# Fitting a minibinder to a DUF2200 domain-containing protein

The surface this binder covers on its target, a DUF2200 domain-containing protein, is built from helices and their connecting loops. Hydrophobic side chains form a patch there, flanked by arginines, lysines and aspartates. The 90-residue minibinder meets it with a set of strands and loops.

Target sequence: MASASRRGPSGAPAHRPLNRASMDKKPRIFTMSFGSVYPLYVQKAAKKGRTKEEVDEIVAWLTGYSGAQLQRAIDAAVDFETFFAHAPRMNPNAGLITGVVCGVRVEDVADPLMQKIRYLDKLIDELAKGKKMASILRQ

Starting binder: EEELLKTVTKNGYTVTVKRDGDIFTVIVTDPNGKVTTVVVDKSKAVYGMLKVEVLRPNGELVIEIMGLFLFFRLFDENDNLVIEDVVLVD

Backbone model:
């Protein structure tokens, strides 16, 4: 169904949905399954000798998802938007996360959902760079 | 040094993603054997984001860098999503 929007039947497009470019203005990460991206977080950590258990501990600290709750969210293929919206408890110390990841200063990110995603990205990047868990999990 | 990140095949289409530093090469092979190659430079991302849309006779290829990830979507000539996947950019 979505496939018809740009190149409709031969001839002038009729009443296509407004446009795919307009619907694509939402960052793709918001609508990606958390479970499809989660193995990449583990892979990034593993390349630097850090463990899946450490990744899961970071996720639990940031979002409140326990191991079982995390696995259920992965299995249900919930997207990032839903994952964070249904987080059992976003850590009240998340605001202590500062600094740059992927060229962006996380404390300067205006969109609340993007900021939460960047928080997670920042903590996993710190893990991959060899930081101790005690430093990663802000107190 | 060039690293193969992922190869995905579906419905006769193949998408291969390779990396050399900040340079990502996305190669699409259509069912008829036609090849499209797109080069994406991560260093050109603005606020950690970059989007490239490539119109092809056999359907659009969309490549997006966001955060730690590069996403790609390949559409066929009828605008159906054929392949969608993600790789690390770091």

All structures here are computed, and every verdict on binding comes from a prediction about the interface, not a measurement. Each variant is made from, and compared with, the best design so far, called the working design.

## The binder's loops

What happens with D79→Q, in a binder loop? The swap is predicted to be neutral. D79 forms a salt bridge with target R20, whereas the uncharged glutamine only grazes target P17. The pose shifts, and binder F71 and F75 lose their packing on target R28 and R20, respectively. This bridge seems dispensable, but the working design stays as it is.

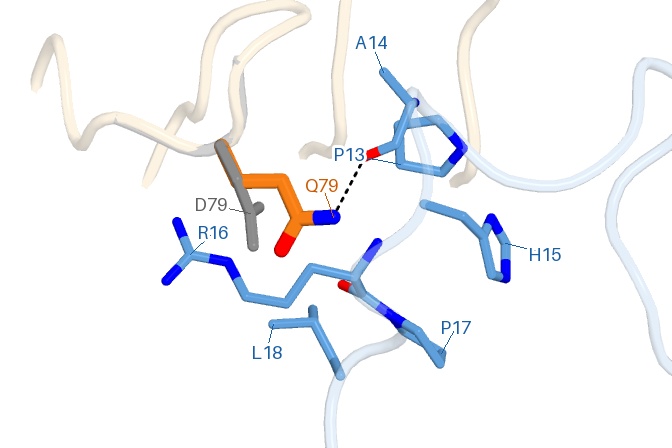
D79→Q near target P17, with the old binder laid onto the new pose, the old side chain gray, the new one orange and target residues blue. Dashes in these pictures mark polar contacts in a single prediction; the text follows the consensus of the predictions, so the two can differ.

How does the loop swap G48→N fare? It ranks lower. Glycine lightly touches target C102, V104 and R118. Asparagine packs against C102, but binder K51 loses its salt bridge to target D24. The loop may depend on glycine's small size or backbone freedom.

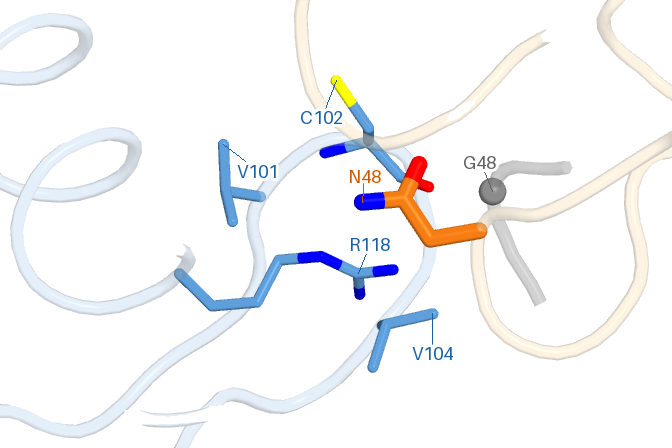
G48→N beside target C102, V104 and R118.

What about D90→G, at the binder's C-terminus? The ranking hardly moves. The swap removes a negative charge close to target D125, and glycine makes a backbone hydrogen bond to target K44. Binder E60 and F69 gain packing on target R20 and I29. These changes look helpful, yet bring no predicted gain, so D90 stays.

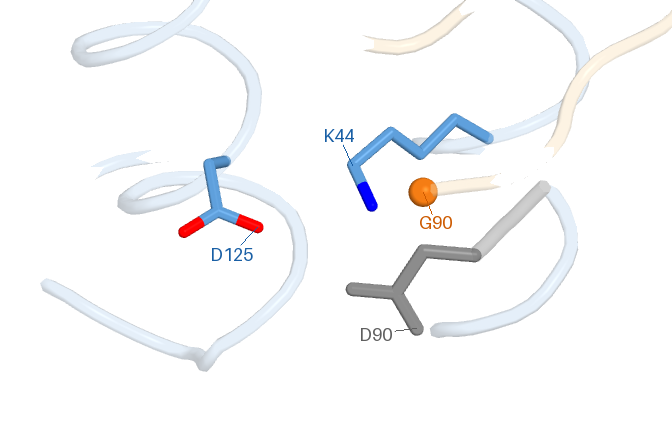
D90→G with target K44 and D125.

## The strand across the hydrophobic patch

What does F69→V do in the binder's seventh strand? It is predicted to impair binding. Phenylalanine rests on target V37, L40 and Y41, while the shorter valine misses Y41. The binder shifts, its M66 trades target P27 for R28, and its K51 loses the bridge to target D24. Valine probably leaves the patch underfilled.

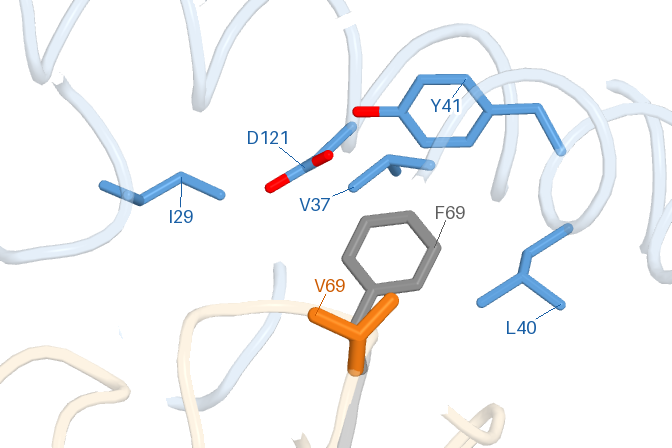
F69→V against target V37, L40 and Y41.

How do the strand swaps F69→Y, F75→H and E84→M work together? The predicted effect is strongly negative. Y69 gains hydrogen bonds to target Y41 and D121 but leaves L40. H75 loses the old ring's packing on target R20, and M84 keeps target M32 but cannot replace glutamate's salt bridge to target R28. The pose also moves, and no one swap can be blamed.

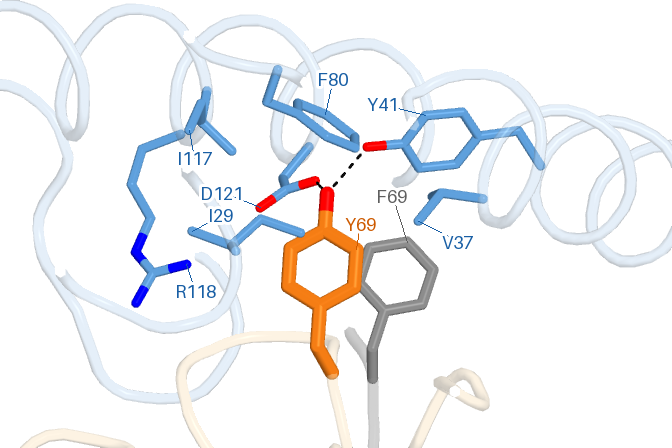
F69→Y among target I29, V37, Y41 and D121.

And G48→Y combined with F75→Y and E84→Q? This variant ranks lower. Y48 only brushes target V104 and R118, Y75 moves from target R20 to M23, and Q84 keeps target M32 without bridging to R28. In the shifted pose, binder K51 and E60 also lose their bridges to target D24 and R20. Lost charge pairing is a plausible cause.

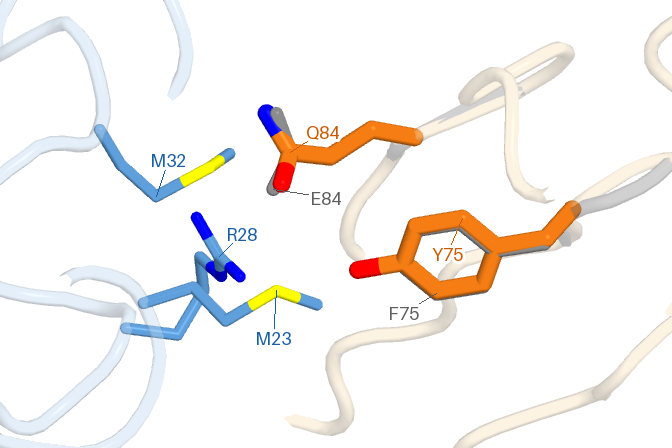
E84→Q and F75→Y near target M23, R28 and M32, with the old binder laid onto the new pose.

## Around target C102 and R118

What comes of G67→W, in a binder loop? It is predicted to be deleterious. Glycine makes only glancing contact with target C102, R118 and D121, while tryptophan spreads over target V101, C102, V104, V106, V109 and R118. However, the binder moves and its L68 comes off target Y41. The large ring may gain its packing by displacing its neighbours.

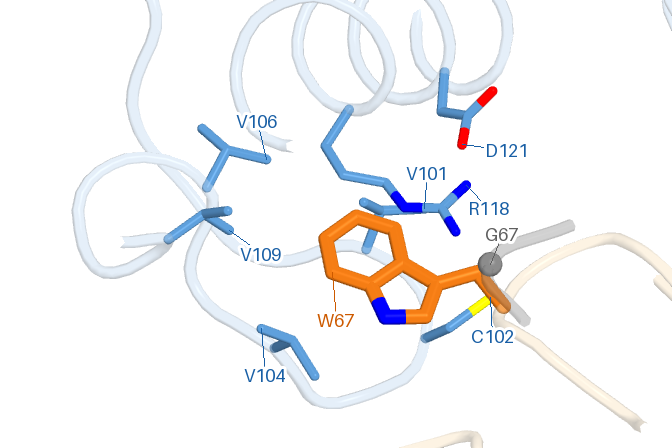
G67→W among target V101, C102, V104, V106, V109 and R118.

Does the loop swap Y47→N make a difference? It ranks about the same and is not kept. Tyrosine skims target V104 and R118. With asparagine, the pose shifts and a backbone hydrogen bond forms to R118. The ring appears to contribute little.

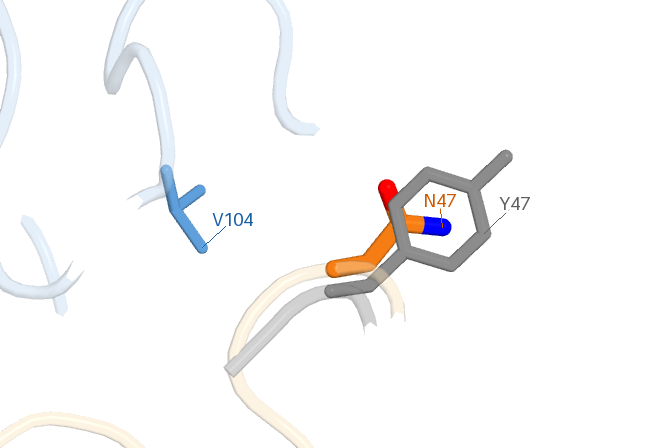
Y47→N next to target V104.

What follows from L68→F, in the loop before the seventh strand? The swap is predicted to improve binding. Leucine packs against target Y41, K44, C102 and D121. Phenylalanine gives up Y41, keeps the others and adds V101 and D125. As the pose adjusts, binder D90 moves away from the like charge of target D125 and settles against target K44. The broader ring probably fills this space better, and F68 joins the working design.

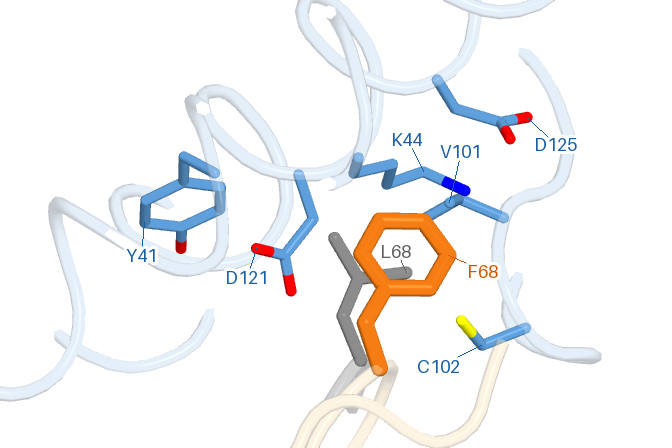
L68→F among target Y41, K44, V101, C102, D121 and D125.

With F68 in place, what does Y47→G do? The predicted effect is negligible. Position 47 now makes a backbone hydrogen bond to target R118 with either residue, which may be why the side chain matters so little. Binder M49 gains packing on target P27, while binder E84 loses it on target M32. The working design is unchanged.

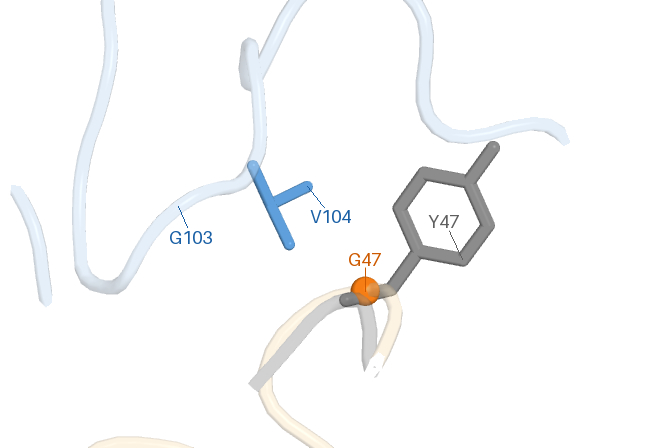
Y47→G beside target G103 and V104.

## Along the helix carrying target L40 and K44

How does a variant with E60→D, N80→T and L88→F rank? Far lower. On the sixth strand, D60 preserves the salt bridge to target R20, and loop position 80 has no lasting target contact before or after. On the eighth strand, F88 keeps target K44 but exchanges Q43 for L40, while binder D90 stops packing on K44. These modest changes do not readily explain so large a drop.

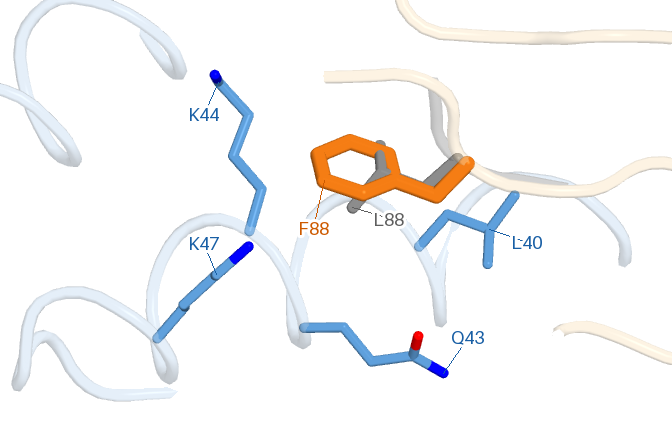
L88→F alongside target L40, Q43, K44 and K47.

What does F69→V do now that its neighbour is F68? Again the predicted effect is negative. Where phenylalanine covers target V37, L40 and Y41, valine reaches only L40. Binder F68 picks up Y41, but other contacts go, including binder E64's hydrogen bond to the backbone of target R28. The repeated result suggests that position 69 needs reach as well as hydrophobicity.

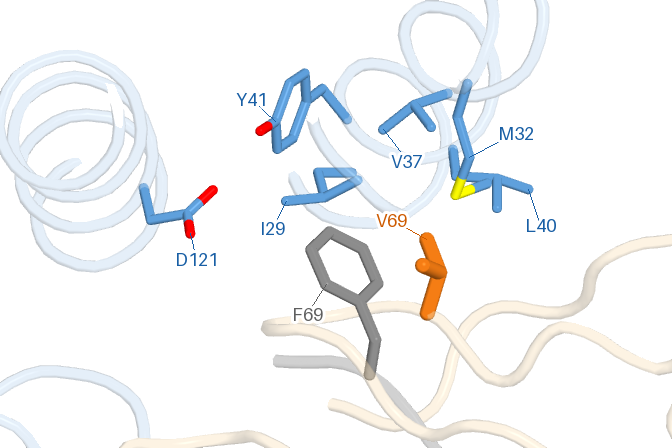
F69→V with target I29, V37, L40 and Y41.

What if M66→F and F71→Y accompany the reversal F68→L? The combination is predicted to impair binding severely. On the sixth strand, F66 adds target I117 and R118 to methionine's contacts with I29 and M114. L68 regains target Y41 but loses V101 and D125. On the seventh strand, Y71 keeps target R28 but leaves I29 and M32. Undoing F68 probably explains part of the drop, and a hydroxyl may suit the nonpolar surroundings of position 71 poorly.

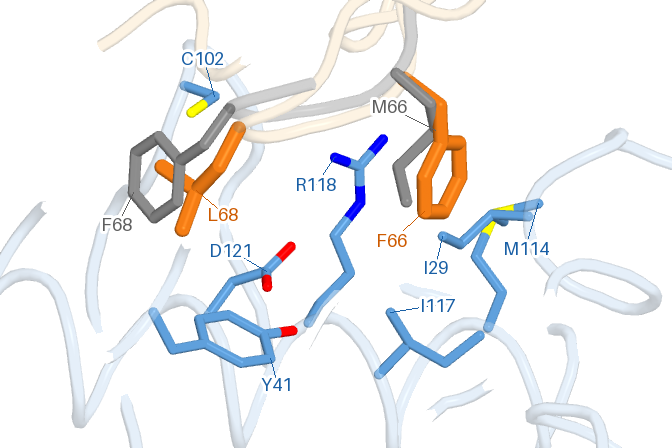
F68→L and M66→F with target Y41, C102, M114, I117 and R118.

How does L88→M fare alone? It ranks lower. Leucine lies against target Q43 and K44, whereas methionine lies against L40 and K44. The pose shifts and binder D90 loses its packing on K44, as it does in the variant containing F88. Leucine's compact, branched shape may fit this helix better.

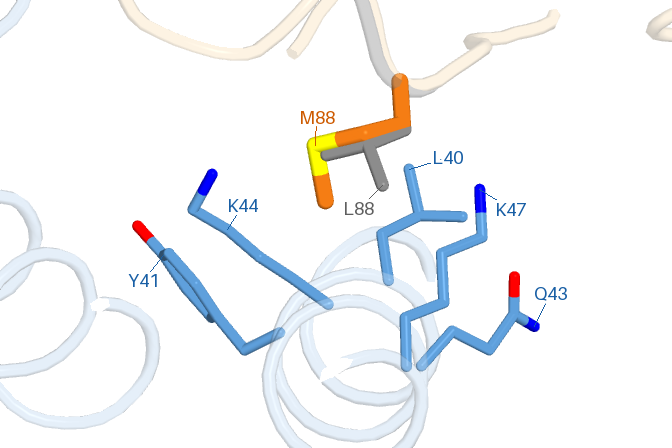
L88→M beside target L40, Q43 and K44.

## The target's N-terminal region and the adjoining patch

What is the effect of R73→K on the seventh strand? It is predicted to be deleterious. Both side chains pack against target R28 despite sharing its charge, but only arginine forms a salt bridge with target D24. In the shifted pose, the shorter lysine seems to keep the repulsion without the compensating attraction.

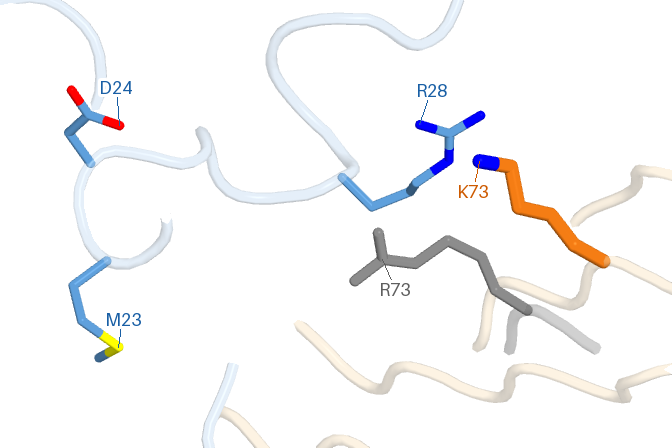
R73→K near target M23, D24 and R28.

Does E77→W, in a binder loop, change anything? It is predicted to be neutral and is not carried forward. Neither glutamate nor tryptophan makes steady contact with the target, which probably explains why such different chemistry is tolerated.

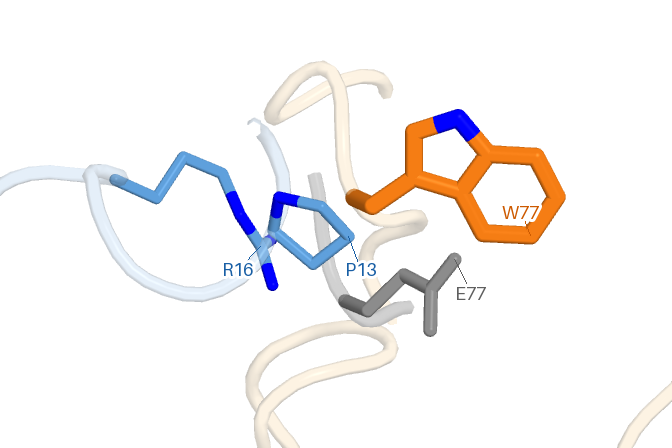
E77→W with target P13 and R16.

What happens when Y47→G comes with M49→Y and M66→N? The predicted effect is positive. G47 retains the backbone hydrogen bond to target R118. On the fifth strand, Y49 packs against target P27, where methionine only grazes M114 and R118. N66 gives up target I29, keeps M114 and uses its polar character to hydrogen-bond with R118. In the new pose, binder G48 bonds backbone to backbone with target C102, binder K51 bonds to the backbone of target D24, and binder F69 reaches target I29. Since Y47→G alone is neutral, the gain probably involves Y49, N66 or both. All three swaps enter the working design.

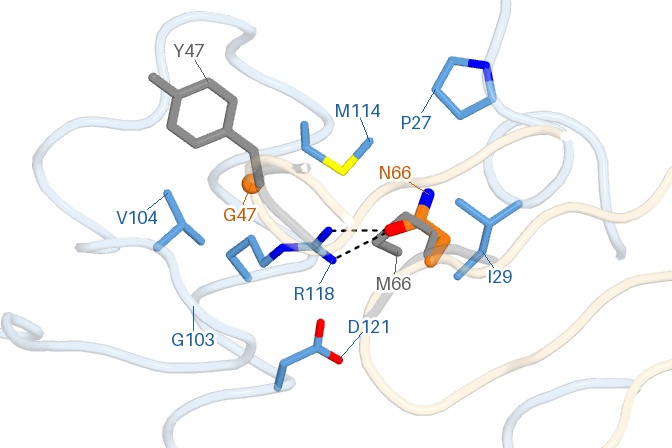
M66→N and Y47→G among target I29, V104, M114 and R118.

How do E60→R, F69→M and D79→N fare together? They rank about level with the working design and are not kept. R60 replaces salt bridges to target R16 and R20 with like-charge proximity, and N79 trades its bridge to R20 for a hydrogen bond. M69 loses target I29 but still covers V37, L40 and Y41, suggesting that methionine has the reach valine lacks. The pose shifts and binder G48 loses its bond to target C102. The contacts do not explain why these losses cost so little.

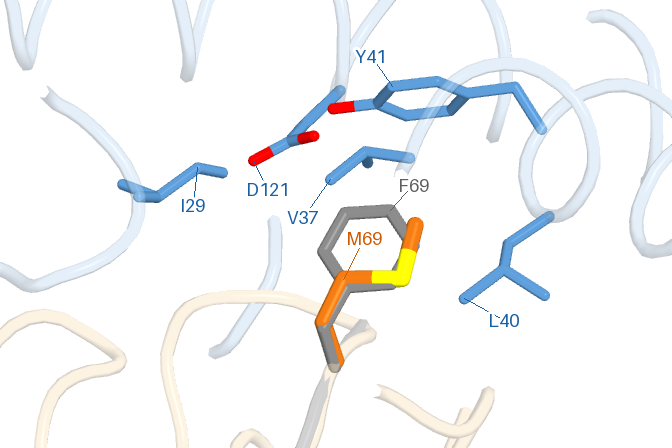
F69→M against target I29, V37, L40 and Y41.

## The whole interface

The best design overall carries Y47→G, M49→Y, M66→N and L68→F. It ranks far higher than the starting binder, and its interface is predicted with confidence.

Final binder: EEELLKTVTKNGYTVTVKRDGDIFTVIVTDPNGKVTTVVVDKSKAVGGYLKVEVLRPNGELVIEINGFFLFFRLFDENDNLVIEDVVLVD

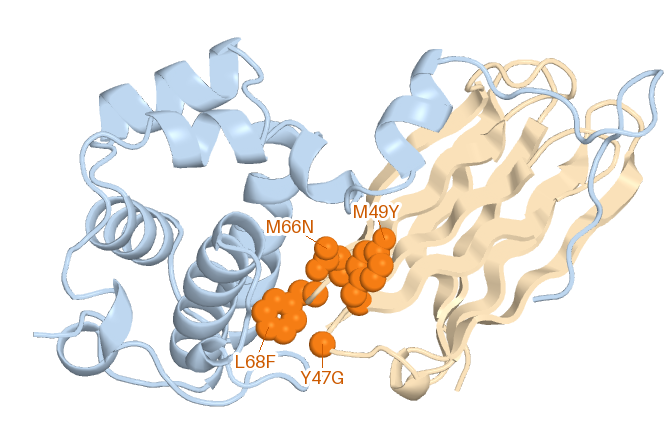
The final complex, with the target pale blue, the binder pale orange and side chains that differ from the start as orange spheres.

The predictions favor large hydrophobic side chains at binder positions 68 and 69. F68 spans target K44, V101, C102, D121 and D125, while F69 covers target I29, V37, L40 and Y41. Valine at 69 ranks lower in both settings, and methionine appears tolerable, though it is tried only with other swaps. Binder F71 and V86 extend the packing over target M32, and leucine is preferred at 88, against target Q43 and K44.

Near target C102 and R118, the predictions favor small residues and hydrogen bonds: glycine at binder positions 48 and 67, and N66 as part of a set with G47 and Y49, the latter resting on target P27.

The charged contacts seem unequal in value. Arginine is preferred to lysine at binder position 73, although its bridge to target D24 is absent from the final model. Binder E84 pairs with target R28 and looks worth keeping, on evidence from combined swaps only, while the bridges to target R16 and R20 appear more negotiable. Above all, the predictions argue against shortening position 69 to valine, adding bulk at 48 or 67, and gaining local contacts at the expense of the surrounding fit.